Editing a minibinder against a polyketide cyclase

The binder covers a mostly helical surface on a polyketide cyclase from Actinomycetes, where a run of nonpolar side chains leads into polar and charged ones, with a loop and a strand nearby.

Target sequence: MPTVRRTVTTTAPPTRVLPYLLDFENAVEWDAGTVTCELLSGDGSPGTVWHNVSKFAGRTVDLDYTLESVADHGFVIVGRNETTTSRDTITVSPDGAGSSVDYTAEFSFTGLGRWLWPVAMPLLSKLGNDTARTLKSALDRL

The starting design has 64 residues, forming two helices joined by a loop: NIKEFAKKLMKPFLEIYRGFKEEVEEKRKNDDDDDDDEEDEEEYEEILQAFRPYYYFLQYLINQ

Structures and effects on binding alike come from computer prediction, not from measurement. Each variant is made from the working design, the best so far, and all edits are to the binder.

Q: What does F13->M + E23->Q do in the first helix?

A: The pair is predicted to weaken binding greatly. In the starting design, F13 rests on target L116 and V119, and E23 hydrogen-bonds to the backbone of target A57 and G58. The variant cannot be placed reliably on the target, and neither edit can be singled out. Both are dropped.

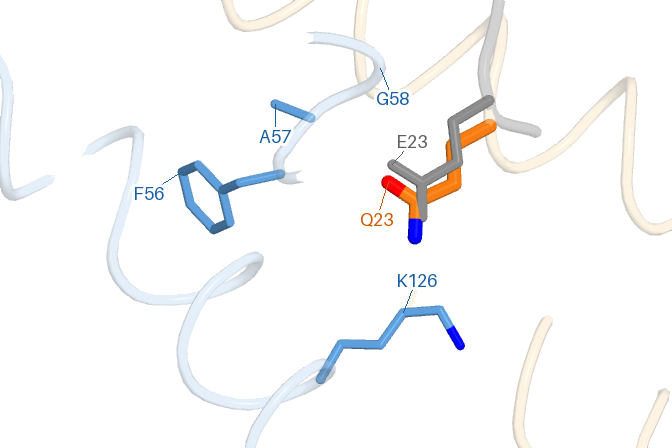
E23->Q near target A57, G58 and K126, with the old side chain gray, the new one orange and target residues blue. These views use one predicted model apiece and draw its polar contacts as dashes; the text follows the consensus of the predictions, so the two can differ.

Q: How does E43->M fare in the second helix?

A: Predicted binding is much weaker, so E43 stays. The glutamate forms a salt bridge with target K126 and a hydrogen bond with target N129, though it lies near the target's like-charged D130. Methionine cannot replace those bonds, which may contribute, but the variant's position is too uncertain to tell.

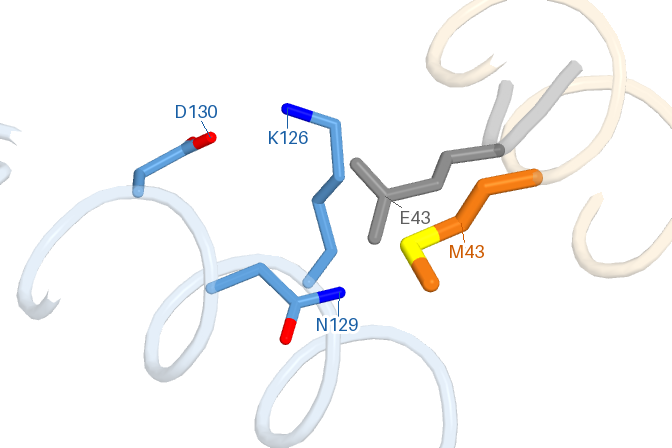
E43->M beside target K126, N129 and D130.

Q: What comes of P12->W in the first helix?

A: It is expected to hurt and is not kept. Proline touches target L116, while tryptophan also reaches target L112 and G113. Binder A50 and F51 gain contacts too, but binder F13 loses target L116. The bulky ring may shift the fit unfavorably despite touching more of the target.

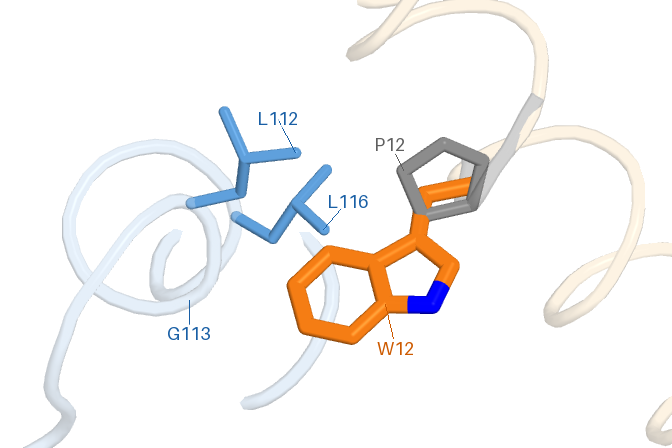
P12->W beside target L112, G113 and L116.

Q: What about I16->R + F20->Y + Y44->F?

A: This variant is predicted to bind far worse and is set aside. Binder I16 originally grazes target A57, L116 and L123, F20 meets target L123 and shares a backbone hydrogen bond with target A57, and Y44 leans on target K126. A charge near the leucines could be costly, but no dependable complex emerges to show this.

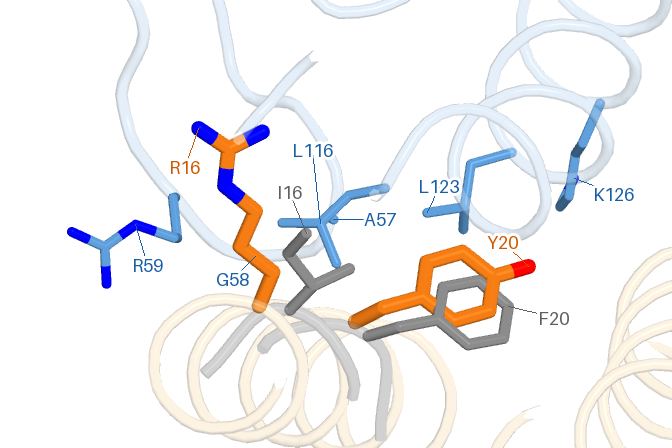
F20->Y and I16->R, laid onto the earlier design's pose, near target A57, R59, L116 and L123.

Q: How does I16->L + D35->E + E43->M compare?

A: Predicted binding is about unchanged, and the working design stands. Binder L16 settles against target L123, while loop position 35 has no lasting contact either way. M43 still touches target K126 and N129, losing both polar bonds and the like-charge pairing with target D130. Since E43->M alone fares so poorly, the leucine's contact may be compensating.

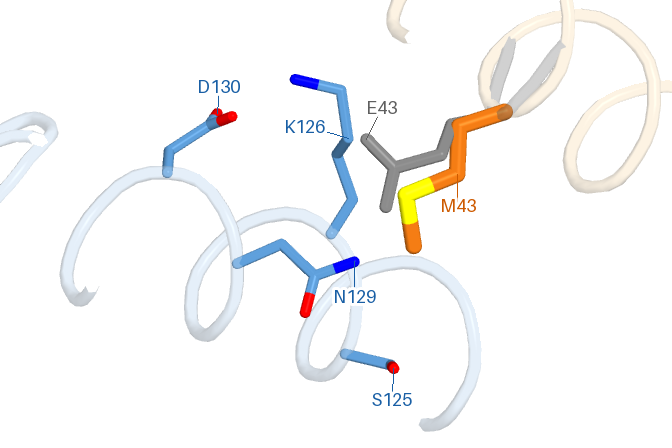
E43->M among target S125, K126, N129 and D130.

Q: What follows from F20->L + E23->Q?

A: Together they are predicted to diminish binding sharply, and neither is kept. They shrink the side chain lying on target L123 and neutralize the one bonded to the backbone of target A57 and G58. Without a trustworthy bound structure, the cause stays open.

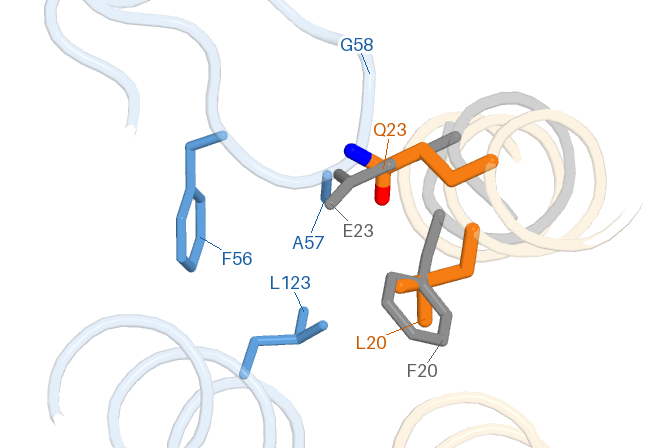
F20->L and E23->Q near target A57, G58 and L123.

Q: What happens with F13->R + Y44->A?

A: Predicted binding is far weaker, with no clear placement on the target, so both are discarded. Arginine brings a charge to where F13 meets the target's nonpolar L116 and V119, and alanine removes the ring lying against target K126. Either could plausibly disrupt the fit.

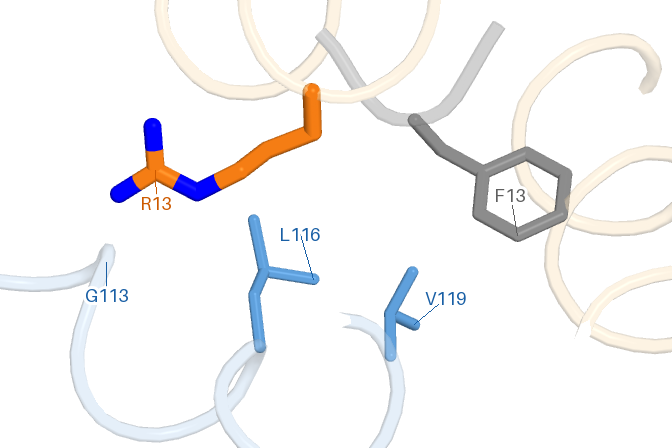
F13->R near target G113, L116 and V119.

Q: What is the effect of I47->F in the second helix?

A: It is expected to hurt badly, and I47 remains. Isoleucine sits among target P122, L123 and K126. The variant has no reliable binding arrangement, suggesting that a large, rigid ring does not fit this space.

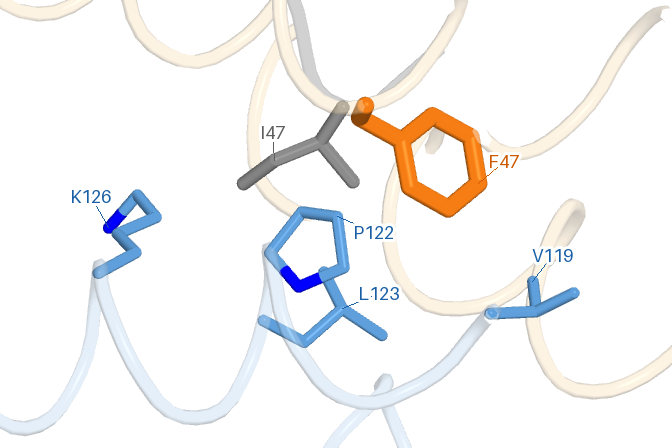
I47->F beside target V119, P122, L123 and K126.

Q: Where does E23->Y + Y44->E + Y54->M lead?

A: The trio is predicted to weaken binding and is dropped. Position 23 trades its bonds to the target loop for one to target D130, and E44 gains a salt bridge with target K126. However, Y54 hydrogen-bonds to the backbone of target W115 and covers target L116, P118 and V119, whereas M54 retains only V119. That loss may outweigh the new polar contacts.

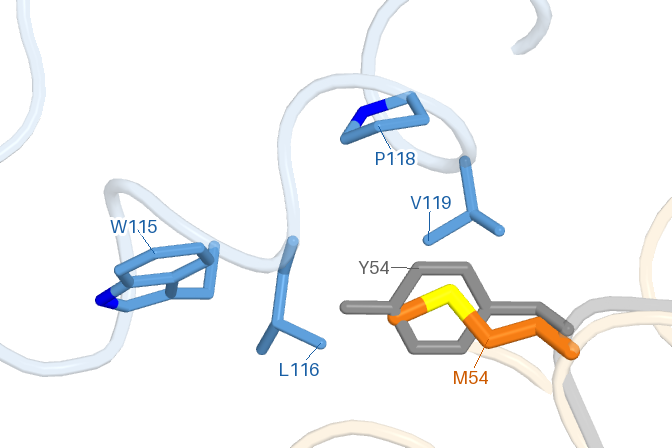
Y54->M beside target W115, L116, P118 and V119.

Q: How does F5->L + P12->I fare in the first helix?

A: This pair is predicted to strengthen binding and enters the working design. L5 keeps the old contact with target W115 but gives up target L112, and I12 meets target L116 as proline does. Elsewhere, binder E15, I16 and A50 engage target R59, V119 and P122 respectively, while binder F13 and E23 lose some contact. Replacing proline may regularize the helix, though neither edit is tested alone.

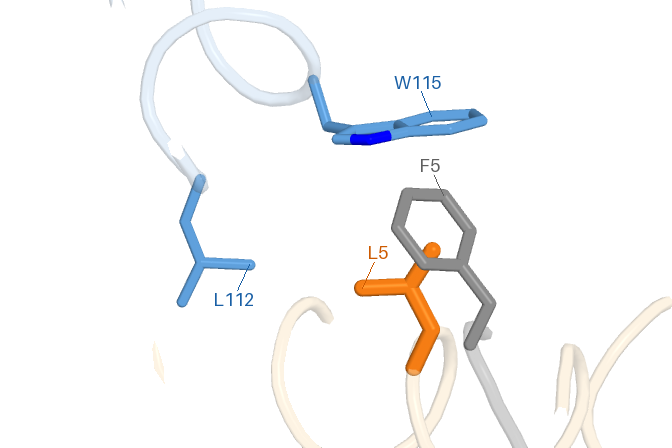
F5->L beside target L112 and W115.

Q: What does F13->L do?

A: It is predicted to diminish binding greatly, so F13 stays. Leucine still touches target V119, and binder K8 and I12 reach target L112. But binder E15 loses its salt bridge with target R59, and binder I16 and F51 lose target V119 and L123, hinting at a wider shift in the fit.

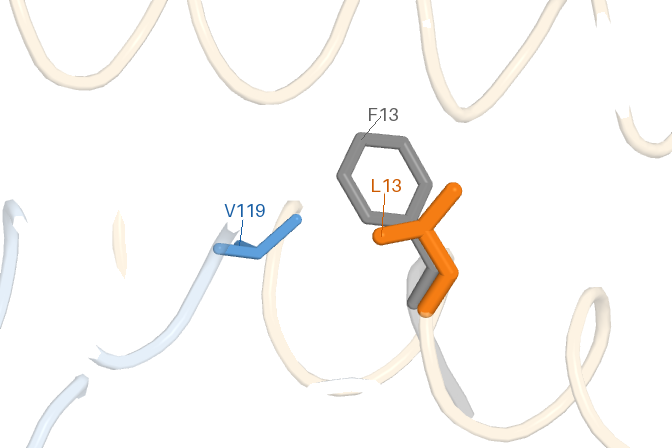
F13->L beside target V119.

Q: What about P53->D in the second helix?

A: The edit is expected to help and is carried forward. Neither residue makes lasting contact with the target, yet binder I12 gains target L112 and binder E23 regains its hydrogen bond to target G58. The effect seems indirect, perhaps because aspartate supplies the helix with the backbone hydrogen-bond donor that proline lacks.

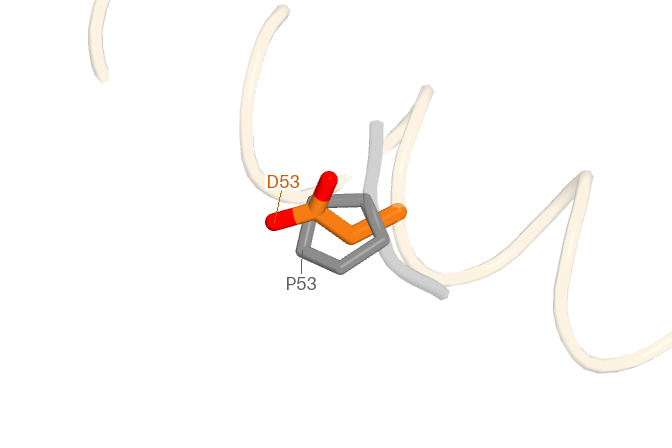
P53->D, with no target residue close enough to be drawn.

Q: How does E23->Y + F51->V compare?

A: It is predicted to bind much worse and is not adopted. Tyrosine replaces the glutamate bonded to target A57 and G58, and valine may be too short to span target V119 and L123 as F51 does. The modelled complex is too doubtful to separate these effects.

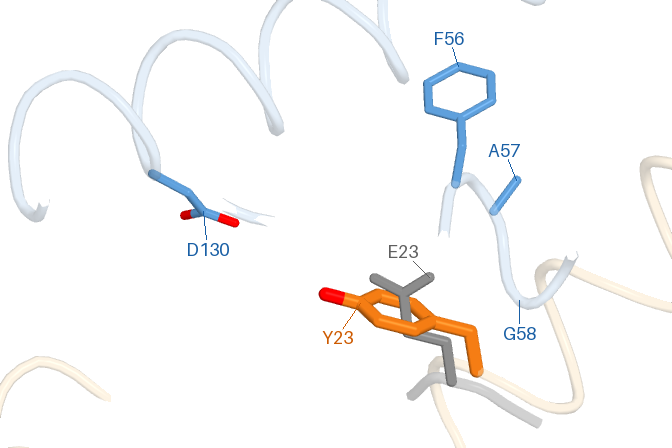
E23->Y near target A57, G58 and D130.

Q: What comes of E23->D + I47->L?

A: Predicted binding is much weaker, and both are dropped. The shorter D23 holds the backbone of target G58 but loses A57. L47 keeps isoleucine's contacts with target P122 and K126 and adds L123. These modest changes do not explain so large a decline.

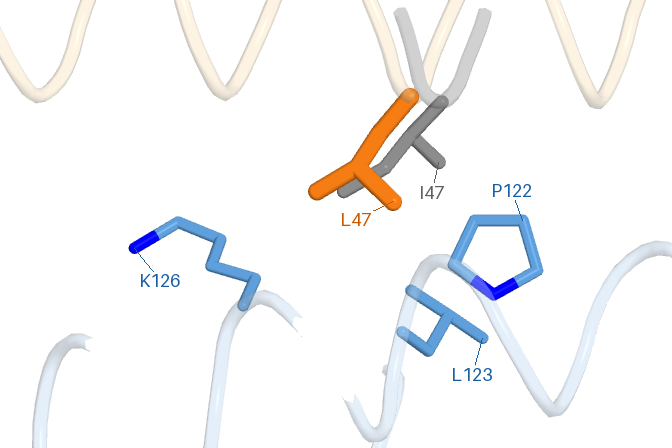
I47->L beside target P122, L123 and K126.

Q: What happens with F13->W + A50->T?

A: The pair is expected to hurt severely and is left behind. W13 loses phenylalanine's hold on target V119, while T50 touches that valine as well as target P122, alanine's partner. The larger side chains may crowd this patch, though their separate effects are unknown.

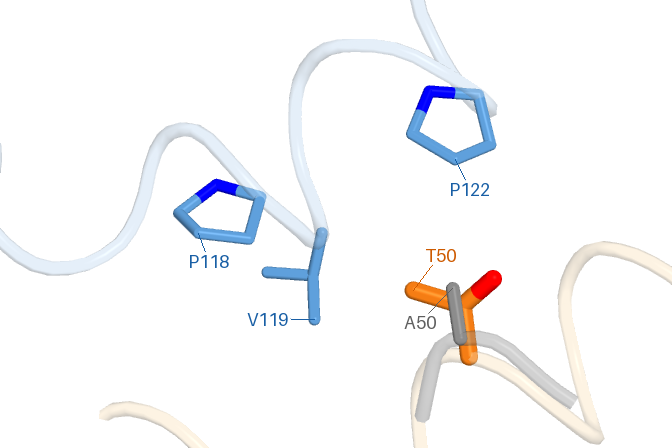
A50->T beside target P118, V119 and P122.

Q: What is the effect of F13->L + K29->A?

A: Predicted binding holds about level, so the working design is unchanged. L13 keeps target V119, position 29 has no stable contact before or after, and binder F51 loses target L123. Leucine's earlier cost apparently depends on context, since this variant carries both A29 and D53.

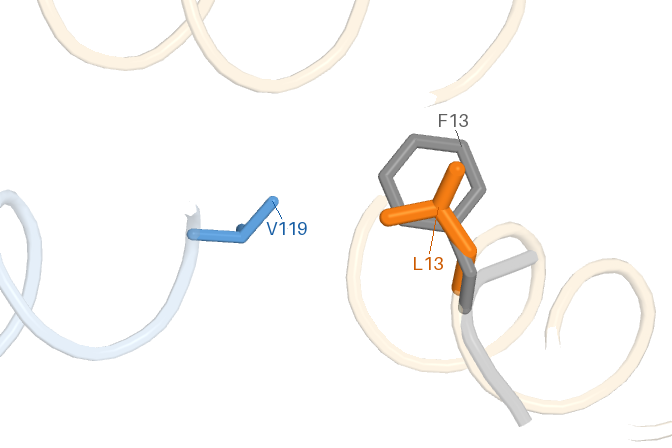
F13->L next to target V119.

Q: How does Y54->P fare?

A: It is predicted to weaken binding drastically, leaving no credible bound arrangement, and Y54 stays. Proline cannot reproduce the tyrosine's hydrogen bond to target W115 or its reach across target L116, P118 and V119. It may also distort the second helix.

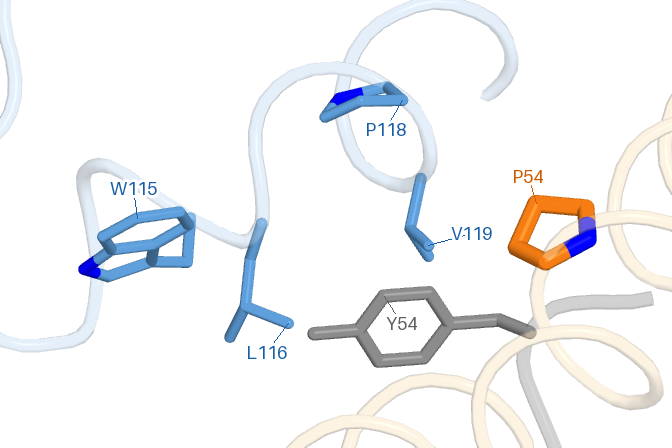
Y54->P near target W115, L116, P118 and V119.

Q: What follows from I16->E + E23->Y + Y44->Q?

A: The variant is predicted to bind far worse and is discarded. Position 16 goes from glancing contacts to a salt bridge with target R59, but Y23 lies on target A57 and G58 without the former hydrogen bonds, and Q44 only brushes target K126. Binder L5, I12 and F13 lose target W115, L116 and V119 respectively, suggesting that the first helix shifts.

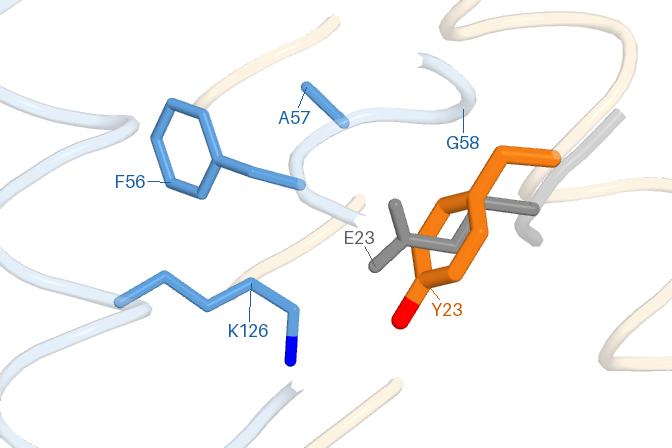
E23->Y near target F56, A57, G58 and K126.

Q: What does E15->D + E23->Q + K27->E do?

A: These edits are predicted to boost binding and are kept. Binder E15 by now only grazes target R59, whereas D15 forms a salt bridge with it. Position 27, previously without lasting contact, pairs with target K126 despite the target's nearby D130, and binder F20 also reaches that lysine. Q23 gives up the hydrogen bonds to the target loop. The new charge pairs may outweigh this loss, but no edit is isolated.

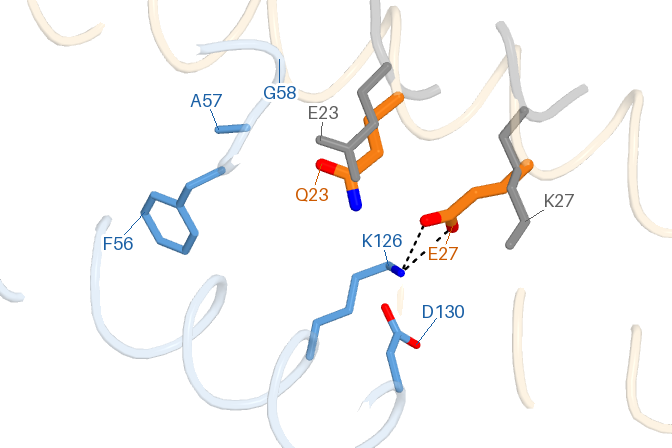
E23->Q and K27->E near target A57, G58, K126 and D130.

The best design overall carries F5->L + P12->I + E15->D + E23->Q + K27->E + P53->D. It is predicted to bind far better than the start, with a confidently modelled interface.

Final sequence: NIKELAKKLMKIFLDIYRGFKEQVEEERKNDDDDDDDEEDEEEYEEILQAFRDYYYFLQYLINQ

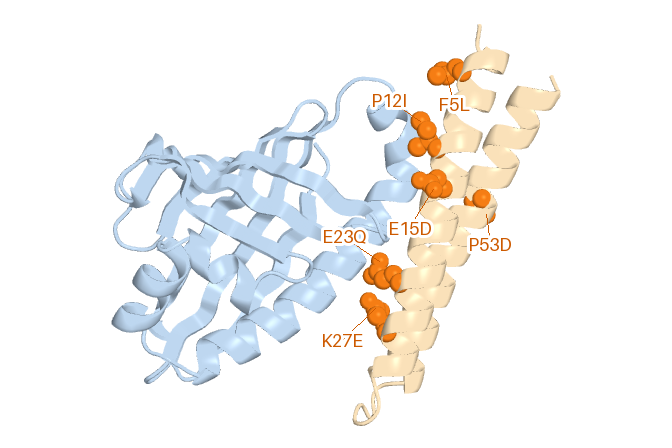
The final complex, with the target pale blue, the binder pale orange and side chains that differ from the start as orange spheres.

The predictions favor a nonpolar binder face along the target's nonpolar stretch. Binder L5, L9 and I12 cover target L112, W115 and L116, while binder F13, F20, I47 and F51 cover target V119, P122 and L123. Tyrosine suits position 54, offering both a broad ring and a hydrogen bond to the target backbone. Isoleucine is preferred to phenylalanine at 47, and phenylalanine is the safest choice at 13, where leucine's effect depends on context.

Around that face, the predictions favor acidic side chains at binder positions 15 and 27, opposite target R59 and K126, with binder Y44 against that lysine and binder E43 hydrogen-bonded to target N129. The bonds from position 23 to the target loop appear dispensable in that setting. The predictions argue against proline at 53 or 54, tryptophan at 12 and, less certainly, charges at 13 or 16 and salt bridges gained at the expense of nonpolar packing.